# A minibinder for bacterial S23 ribosomal protein, side chain by side chain

The surface this binder covers on bacterial S23 ribosomal protein is mostly one face of a helix. It runs from a polar stretch, rich in asparagine, to a more hydrophobic patch bordered by loops from both ends of the chain. The binder has 63 residues and three helices.

Target sequence: MATITTFEDLKVWQASRSLNKRMFEILSKRQDQNRGFLINHLFKTSGSIMDNIAEGFERDGNKEFKNFLSYSKGSAGELISQLYRALDIEIINQNEFNELKEKTNTIANQLGALMNYLKTSPYKGKKFTEPPSKYSS

Starting binder: DDDEELSEDEMMREARRFYREYLRAARENGGDVDIDAIMDKMSPLERLVAAYALIFLDPDDVQ

Structure prediction before any mutation:
Amino acid sequence: MATITTFEDLKVWQASRSLNKRMFEILSKRQDQNRGFLINHLFKTSGSIMDNIAEGFERDGNKEFKNFLSYSKGSAGELISQLYRALDIEIINQNEFNELKEKTNTIANQLGALMNYLKTSPYKGKKFTEPPSKYSS
Amino acid sequence: DDDEELSEDEMMREARRFYREYLRAARENGGDVDIDAIMDKMSPLERLVAAYALIFLDPDDVQ
């Protein structure tokens, strides 16, 4: 049975790290001085997704965790908006946009599922266990 | 009538199935899947399976 004891154990944090790595791979090839503002903004926003998950986890308690997950989900929405701007000025192509948007939306949905789970979960502190396999009507 | 339990293996199988369908739907809709709306319409068991998938599974493992 999987037990979540550190933020590195969270799949959504791992996904956000992977998103950041993929963004670096794509955008590092576009060292264009005229577009540096948007590229830096993209990195800041994608980093905020990742960092807010970690900060929420470290603060203990469902309320604080949910608050920071909400901030992270907001940053995911902001990143999608920025990806459209990057597409429109051709910093990224359509295939790159589709890939990054899909990854970002999946993270947003994972955040929503986790926030919903925490509403009814007896989670306390930094320890988090898998949802129970038992259910009742 | 919901006293049934899923074994860990059954939960994993159902969660992997859900996640594959989720990823397929996301790809077909440009990533535009509203999981909150979908989960609101689910039974308690379906919601548990979906939460397990999205919280604990890696998309690379379910392809």
């Amino acid at each position: 049975m999987a037990t979540i004891t550190t933020f590195e154990d969270l799949k959504v944090w791992q996904a956000s790290r992977s998103l950041n790595k993929r963004m670096f791979e794509i955008l590092s090839k576009r060292q264009d001085q005229n577009r540096g503002f948007l590229i830096n903004h993209l990195f800041k926003t994608s980093g905020s997704i990742m960092d807010n998950i970690a900060e929420g986890f470290e603060r203990d308690g469902n309320k604080e965790f949910k608050n920071f997950l909400s901030y992270s989900k907001g940053s995911a929405g902001e990143l999608i908006s920025q990806l459209y701007r990057a597409l429109d000025i051709e910093i990224i192509n359509q295939n790159e946009f589709n890939e990054l948007k899909e990854k970002t939306n999946t993270i947003a949905n994972q955040l929503g599922a986790l926030m919903n789970y925490l509403k009814t979960s007896p989670y306390k502190g930094k320890k988090f266990t898998e949802p129970p396999s038992k259910y009742s009507s | 009538d919901d006293d049934e339990e899923l074994s860990e293996d059954e939960m994993m199988r159902e969660a992997r199935r859900f996640y594959r369908e989720y990823l397929r739907a996301a790809r077909e809709n440009g990533g535009d899947v509203d999981i909150d709306a979908i989960m609101d319409k689910m039974s308690p068991l379906e919601r548990l399976v979906a939460a397990y998938a999205l919280i604990f599974l890696d998309p690379d493992d379910v392809q």

Every gain, loss and neutral effect described here is a computational estimate, as is every structure. Each step makes one or two substitutions in the best design so far and is judged against it.

## Along the target helix

What does p.Leu54Phe do in the binder's third helix?

Prediction: It is tolerated, with no real gain, so Leu54 stays. Either residue rests against target Gln110 and Ala113 and makes a backbone hydrogen bond to Gln110. The larger ring finds no new partner.

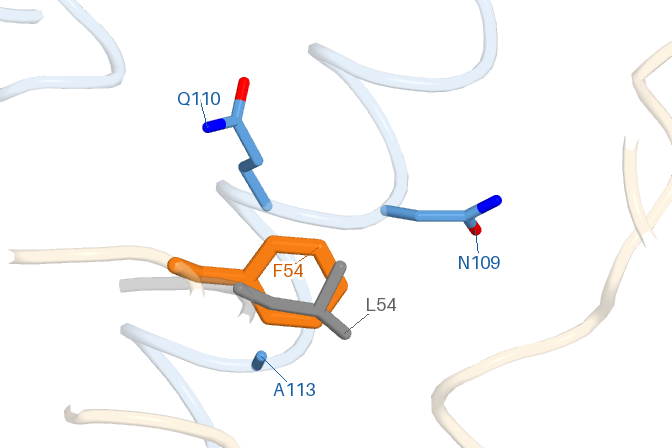
The p.Leu54Phe site, with the old side chain in gray, the new one in orange, and target Asn109, Gln110 and Ala113 in blue. Dashes in these pictures mark polar contacts in a single prediction; the text goes by what most predictions agree on, which may be fewer bonds.

How do p.Met12Glu and p.Ala26Met fare together in the first helix?

Prediction: The pair is highly advantageous, and both are carried forward. Binder position 12 has no lasting contact before or after. At position 26, alanine only grazes target Glu102, whereas methionine lies against Glu102, Asn105 and Thr106. A long, flexible side chain can cover the carbon-bearing parts of polar residues, which may explain the gain, although neither substitution is tested alone.

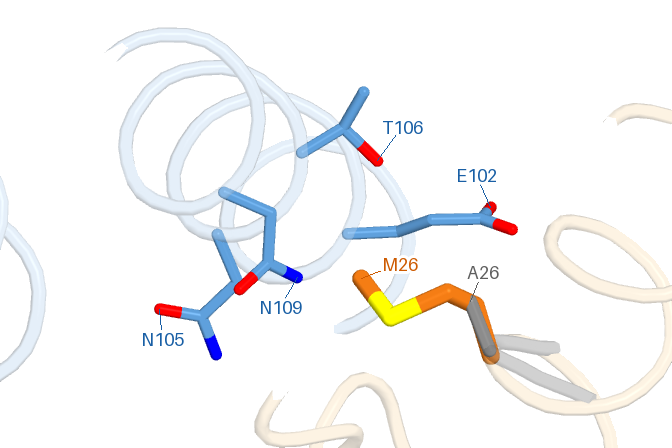
The p.Ala26Met site with target Glu102, Asn105, Thr106 and Asn109.

What happens when p.Ile55Val removes one carbon in the third helix?

Prediction: The change is helpful and is kept. Val55 still meets target Ala113 and Leu114 but gives up Tyr117, which binder Leu48 and Ala51 now touch. Binder Met39 also reaches target Asn116, while binder Tyr19 and Tyr22 lose contact with target Gln110 and Thr106, respectively. The smaller side chain seems to let the binder settle differently.

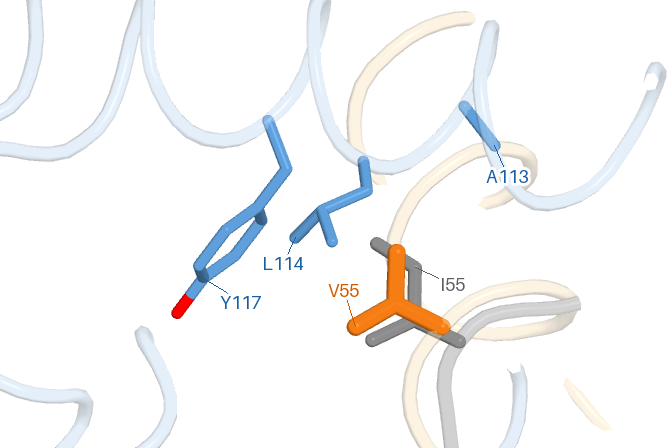
The p.Ile55Val site with target Ala113, Leu114 and Tyr117.

## The binder's second helix

How does the interface respond to p.Met39Leu?

Prediction: This substitution is harmful, and Met39 stays. Leucine keeps methionine's contact with target Asn116 and adds Ala113. Elsewhere, binder Tyr22 and Met26 pick up target Thr106 and Glu102, while binder Leu54 leaves target Asn109. These contacts do not explain the decline.

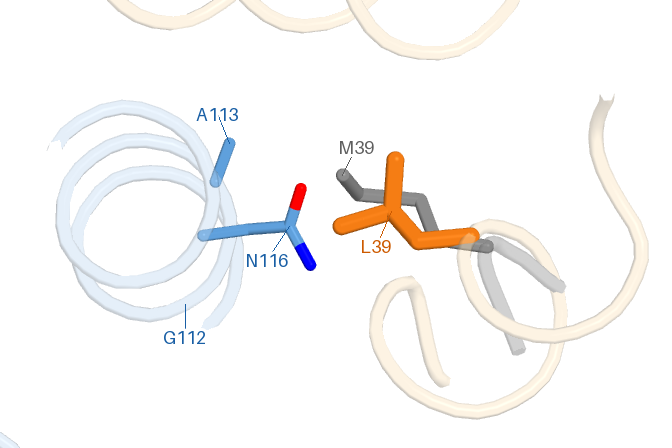
The p.Met39Leu site with target Gly112, Ala113 and Asn116.

What about p.Leu6Ala with p.Asp36Gly?

Prediction: Together they are severely damaging and are dropped. Binder position 6 loses a faint touch on target Ser133 and Lys134, and position 36 loses its salt bridge to target Lys73. Glycine may also loosen the second helix. The missing charge pair is a plausible cause, but this step cannot separate the two substitutions.

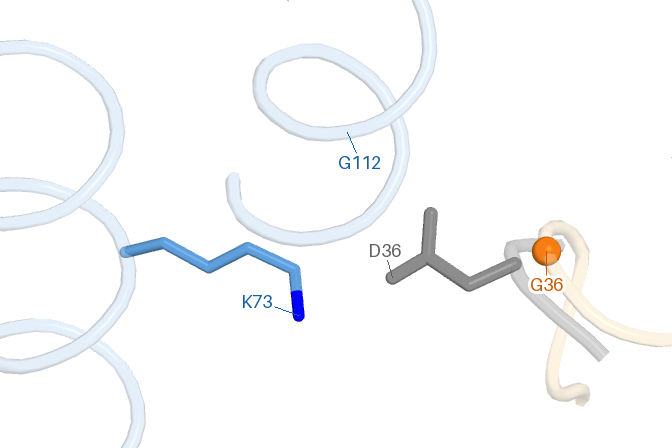
The p.Asp36Gly site with target Lys73 and Gly112.

## Around target Tyr117

What follows from p.Gly31Asn in a loop and p.Ala51Trp in the third helix?

Prediction: The combination is very harmful and is discarded. Beforehand, the backbone of binder Gly31 hydrogen bonds to target Asn105, and binder Ala51 sits against target Tyr117. Afterwards, the binder cannot be placed reliably. Tryptophan may be too bulky, the loop may need glycine, or both.

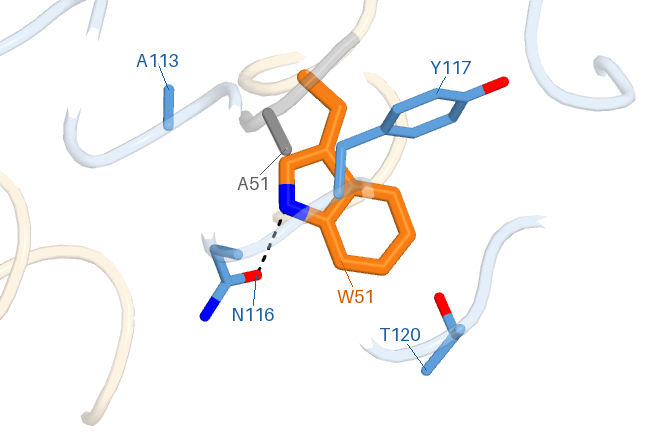
The p.Ala51Trp site with target Ala113, Asn116, Tyr117 and Thr120.

And p.Ala51Ser on its own?

Prediction: Serine is advantageous and joins the best design so far. It keeps alanine's contact with target Tyr117, nestles against Ala113, and hydrogen bonds to both the Ala113 backbone and Asn116. The site appears to suit a small side chain whose hydroxyl can find polar partners.

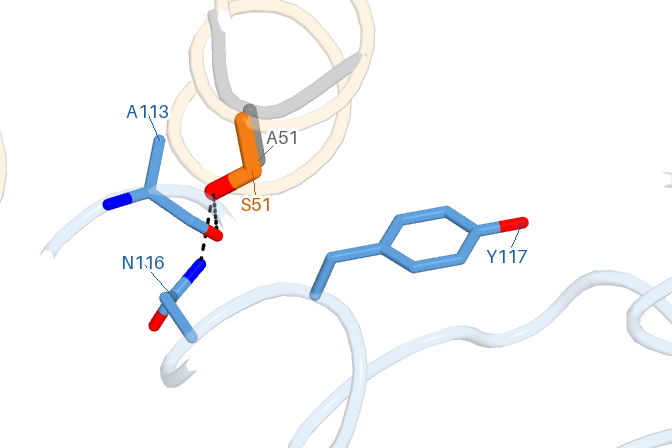
The p.Ala51Ser site with target Ala113, Asn116 and Tyr117.

What comes of exchanging a ring for a branched chain with p.Phe56Ile?

Prediction: The effect is strongly damaging, so Phe56 remains. From the third helix, phenylalanine spans target Met1, Ile4, Tyr117 and Phe128, while isoleucine reaches only Ile4. Binder Ser51 and Leu54 also lose their packing against target Ala113 and Asn109. The broad ring probably bridges this hydrophobic cluster in a way that isoleucine cannot.

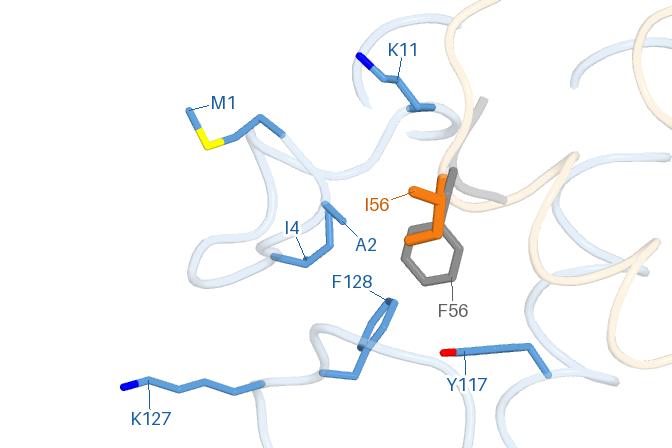
The p.Phe56Ile site, with target residues including Met1, Ile4, Tyr117 and Phe128.

What does p.Tyr52Phe, which removes a hydroxyl on the same helix, do?

Prediction: It is harmless but brings no benefit, and Tyr52 stays. Tyrosine skims target Met1 and Tyr117, while phenylalanine leans more fully on Met1. The hydroxyl seems to matter little.

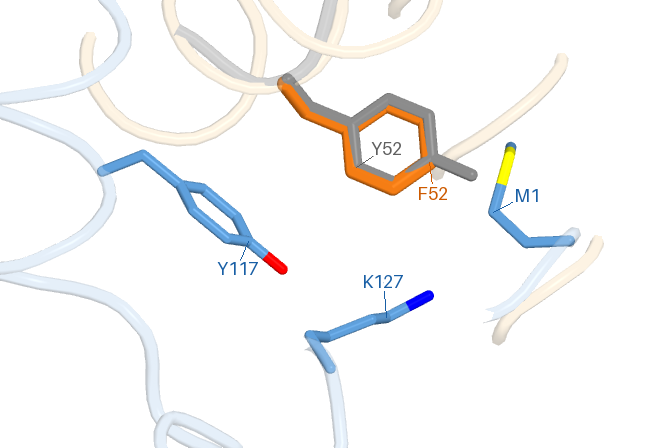
The p.Tyr52Phe site with target Met1, Tyr117 and Lys127.

## Target Asn109 and the wider interface

How does p.Val33Leu play out in the loop between the binder's first two helices?

Prediction: Leucine is harmful here and is not adopted. The backbone hydrogen bond to target Asn109 survives, but binder Leu54 loses its contact with that residue. Neither side chain at position 33 packs against the target, so the effect may be indirect, perhaps through loop shape.

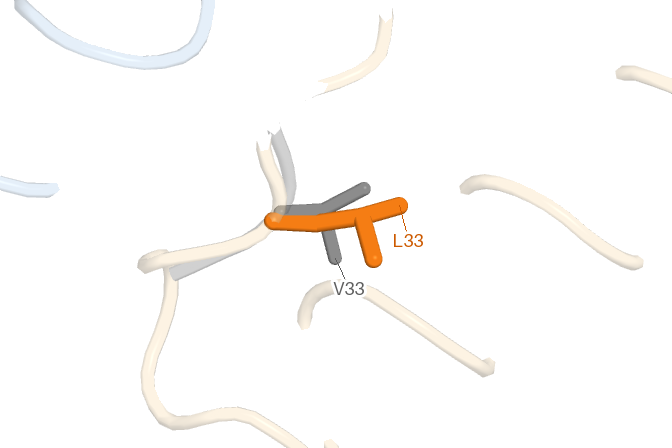
The p.Val33Leu site, with no target residue near enough to draw.

What if p.Tyr22Phe is combined with p.Val55Leu?

Prediction: This pair is highly damaging and is set aside. Binder Tyr22, in the first helix, had been hydrogen bonded to target Asn109 and packed against it, with binder Val55 against target Ala113 and Leu114. The variant has no dependable bound arrangement. Losing the hydroxyl could be responsible, as could leucine's shape at a site where valine outdoes isoleucine.

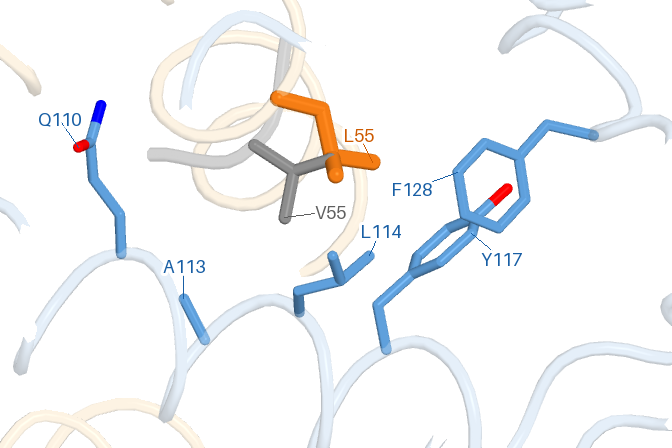
The p.Val55Leu site with target Gln110, Ala113, Leu114, Tyr117 and Phe128.

What is the effect of p.Asp1Asn at the binder's N terminus?

Prediction: It is neutral, and Asp1 stays. Neither residue keeps up any contact with the target, which probably makes this charge unimportant.

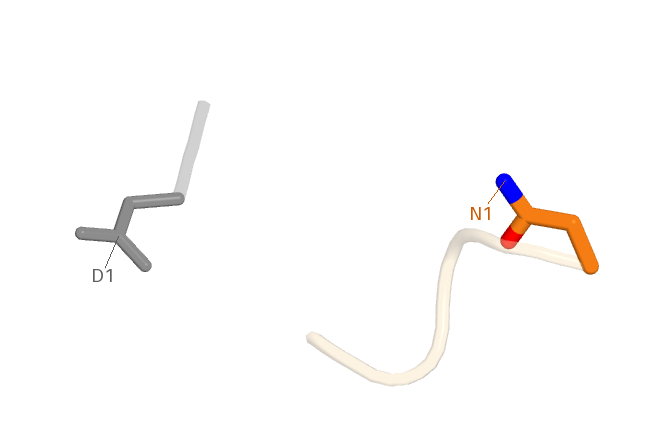
The p.Asp1Asn site, with the old binder overlaid on the new pose and no target residue close enough to show.

How does the design take p.Tyr22Asp with p.Asp58Gly?

Prediction: The result is very harmful, and neither is kept. The substitutions remove the ring and hydroxyl that engage target Asn109, along with the loop carboxylate that pairs with target Lys11. No trustworthy placement emerges, and either loss could contribute.

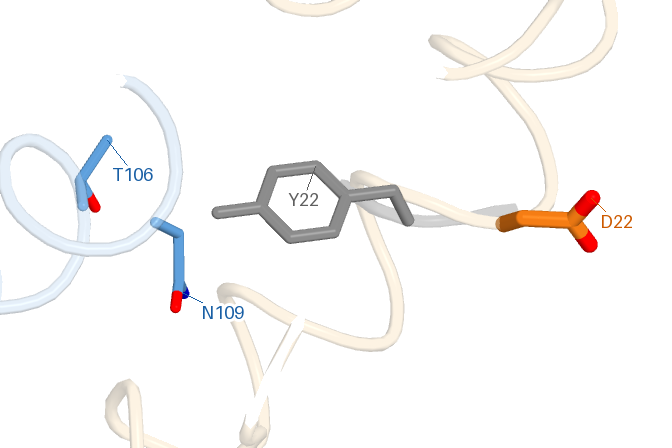
The p.Tyr22Asp site with target Thr106 and Asn109.

## The edges of the interface

What do p.Glu8Asp and p.Gly31Ala do together?

Prediction: They are strongly damaging and are rejected. Binder Asp8 brushes target Met1, where glutamate had no stable contact. Binder Ala31 keeps the backbone hydrogen bond to target Asn105 and adds packing against Lys101 and Asn105. Binder Val33 gains a backbone bond to Asn105 too, but binder Ser51 stops packing against target Ala113. The contacts hardly explain so large a drop. The loop may need backbone angles that favor glycine, though position 31 is never changed alone.

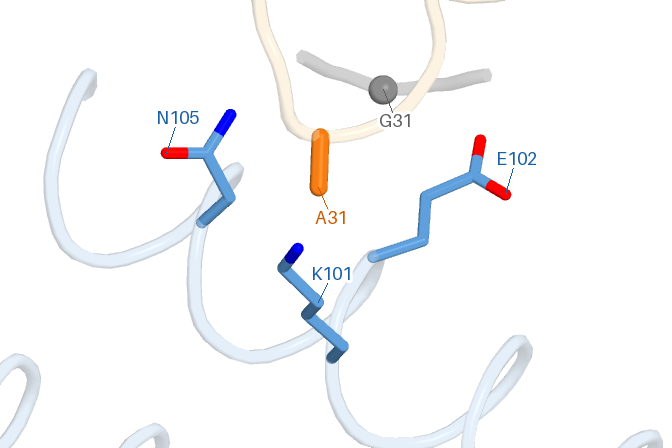
The p.Gly31Ala site with target Lys101, Glu102 and Asn105.

What happens when p.Asp1Asn is paired with p.Asp60Glu?

Prediction: The pair is tolerated, leaving the best design so far unchanged. Both binder loop positions lack persistent target contacts before and after. Binder Asp58 gains some packing against target Lys11, to no evident benefit.

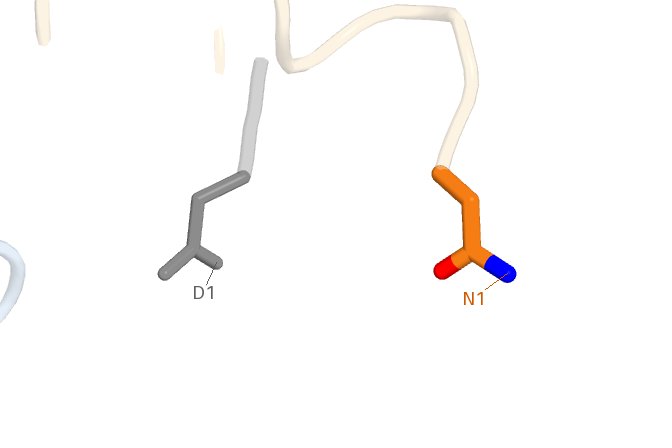
The p.Asp1Asn site in this pair, with the old binder overlaid on the new pose and no target residue within drawing range.

What does p.Leu48Met do in the third helix?

Prediction: Methionine is harmless but no improvement, so Leu48 stays. Both lie against target Tyr117, and methionine's extra reach to Thr120 apparently adds little.

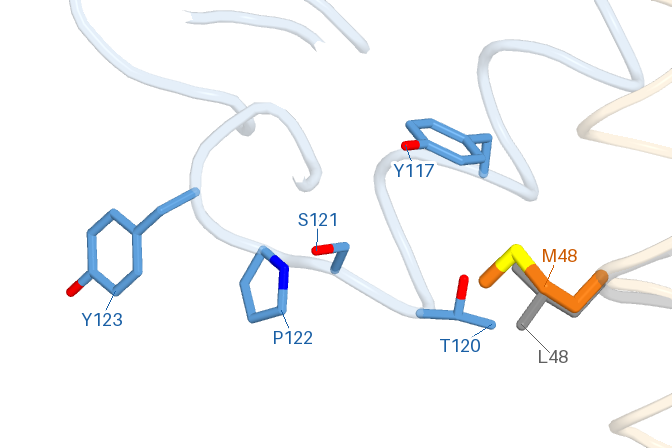
The p.Leu48Met site with target Tyr117, Thr120, Ser121, Pro122 and Tyr123.

## The whole interface

The best design overall carries p.Met12Glu, p.Ala26Met, p.Ala51Ser and p.Ile55Val. Together they are predicted to be highly advantageous over the start, and the interface is modelled with confidence.

Final binder: DDDEELSEDEMEREARRFYREYLRAMRENGGDVDIDAIMDKMSPLERLVASYALVFLDPDDVQ

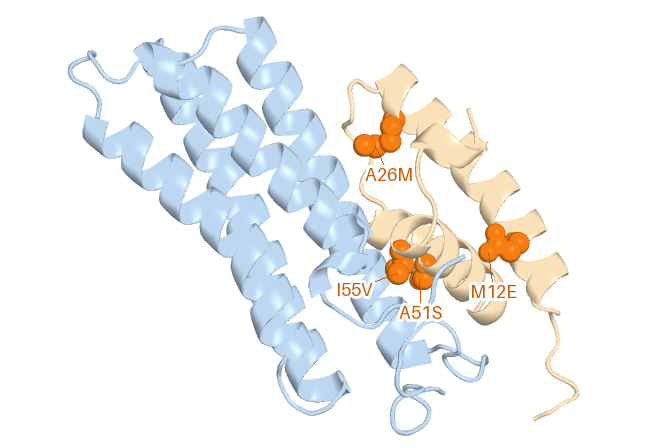
The final complex, with the target in pale blue, the binder in pale orange and side chains that differ from the start as orange spheres.

At the target's hydrophobic patch, the predictions favor an aromatic ring at binder position 56, spanning target Met1, Ile4, Tyr117 and Phe128. Beside target Ala113 they favor compact residues: valine at binder position 55 and a hydrogen-bonding serine at 51. Binder positions 48, 52 and 54 are more forgiving, each accepting the hydrophobic alternative tried.

Along the polar stretch, the favored design holds target Asn105 and Asn109 through the backbone of binder Gly31, Val33 and Ile35, with binder Tyr22 also on Asn109 and binder Met26 against target Thr106. Binder Asp36 and Asp58 pair with target Lys73 and Lys11. The case for tyrosine at 22, a long side chain at 26, glycine at 31 and both acids rests on paired substitutions, so it is less certain.

The predictions argue against isoleucine at binder position 56 and leucine at 33 or 39, and more tentatively against bulk at 31 or 51. They favor side chains that fit each site, since extra contacts alone often bring no gain.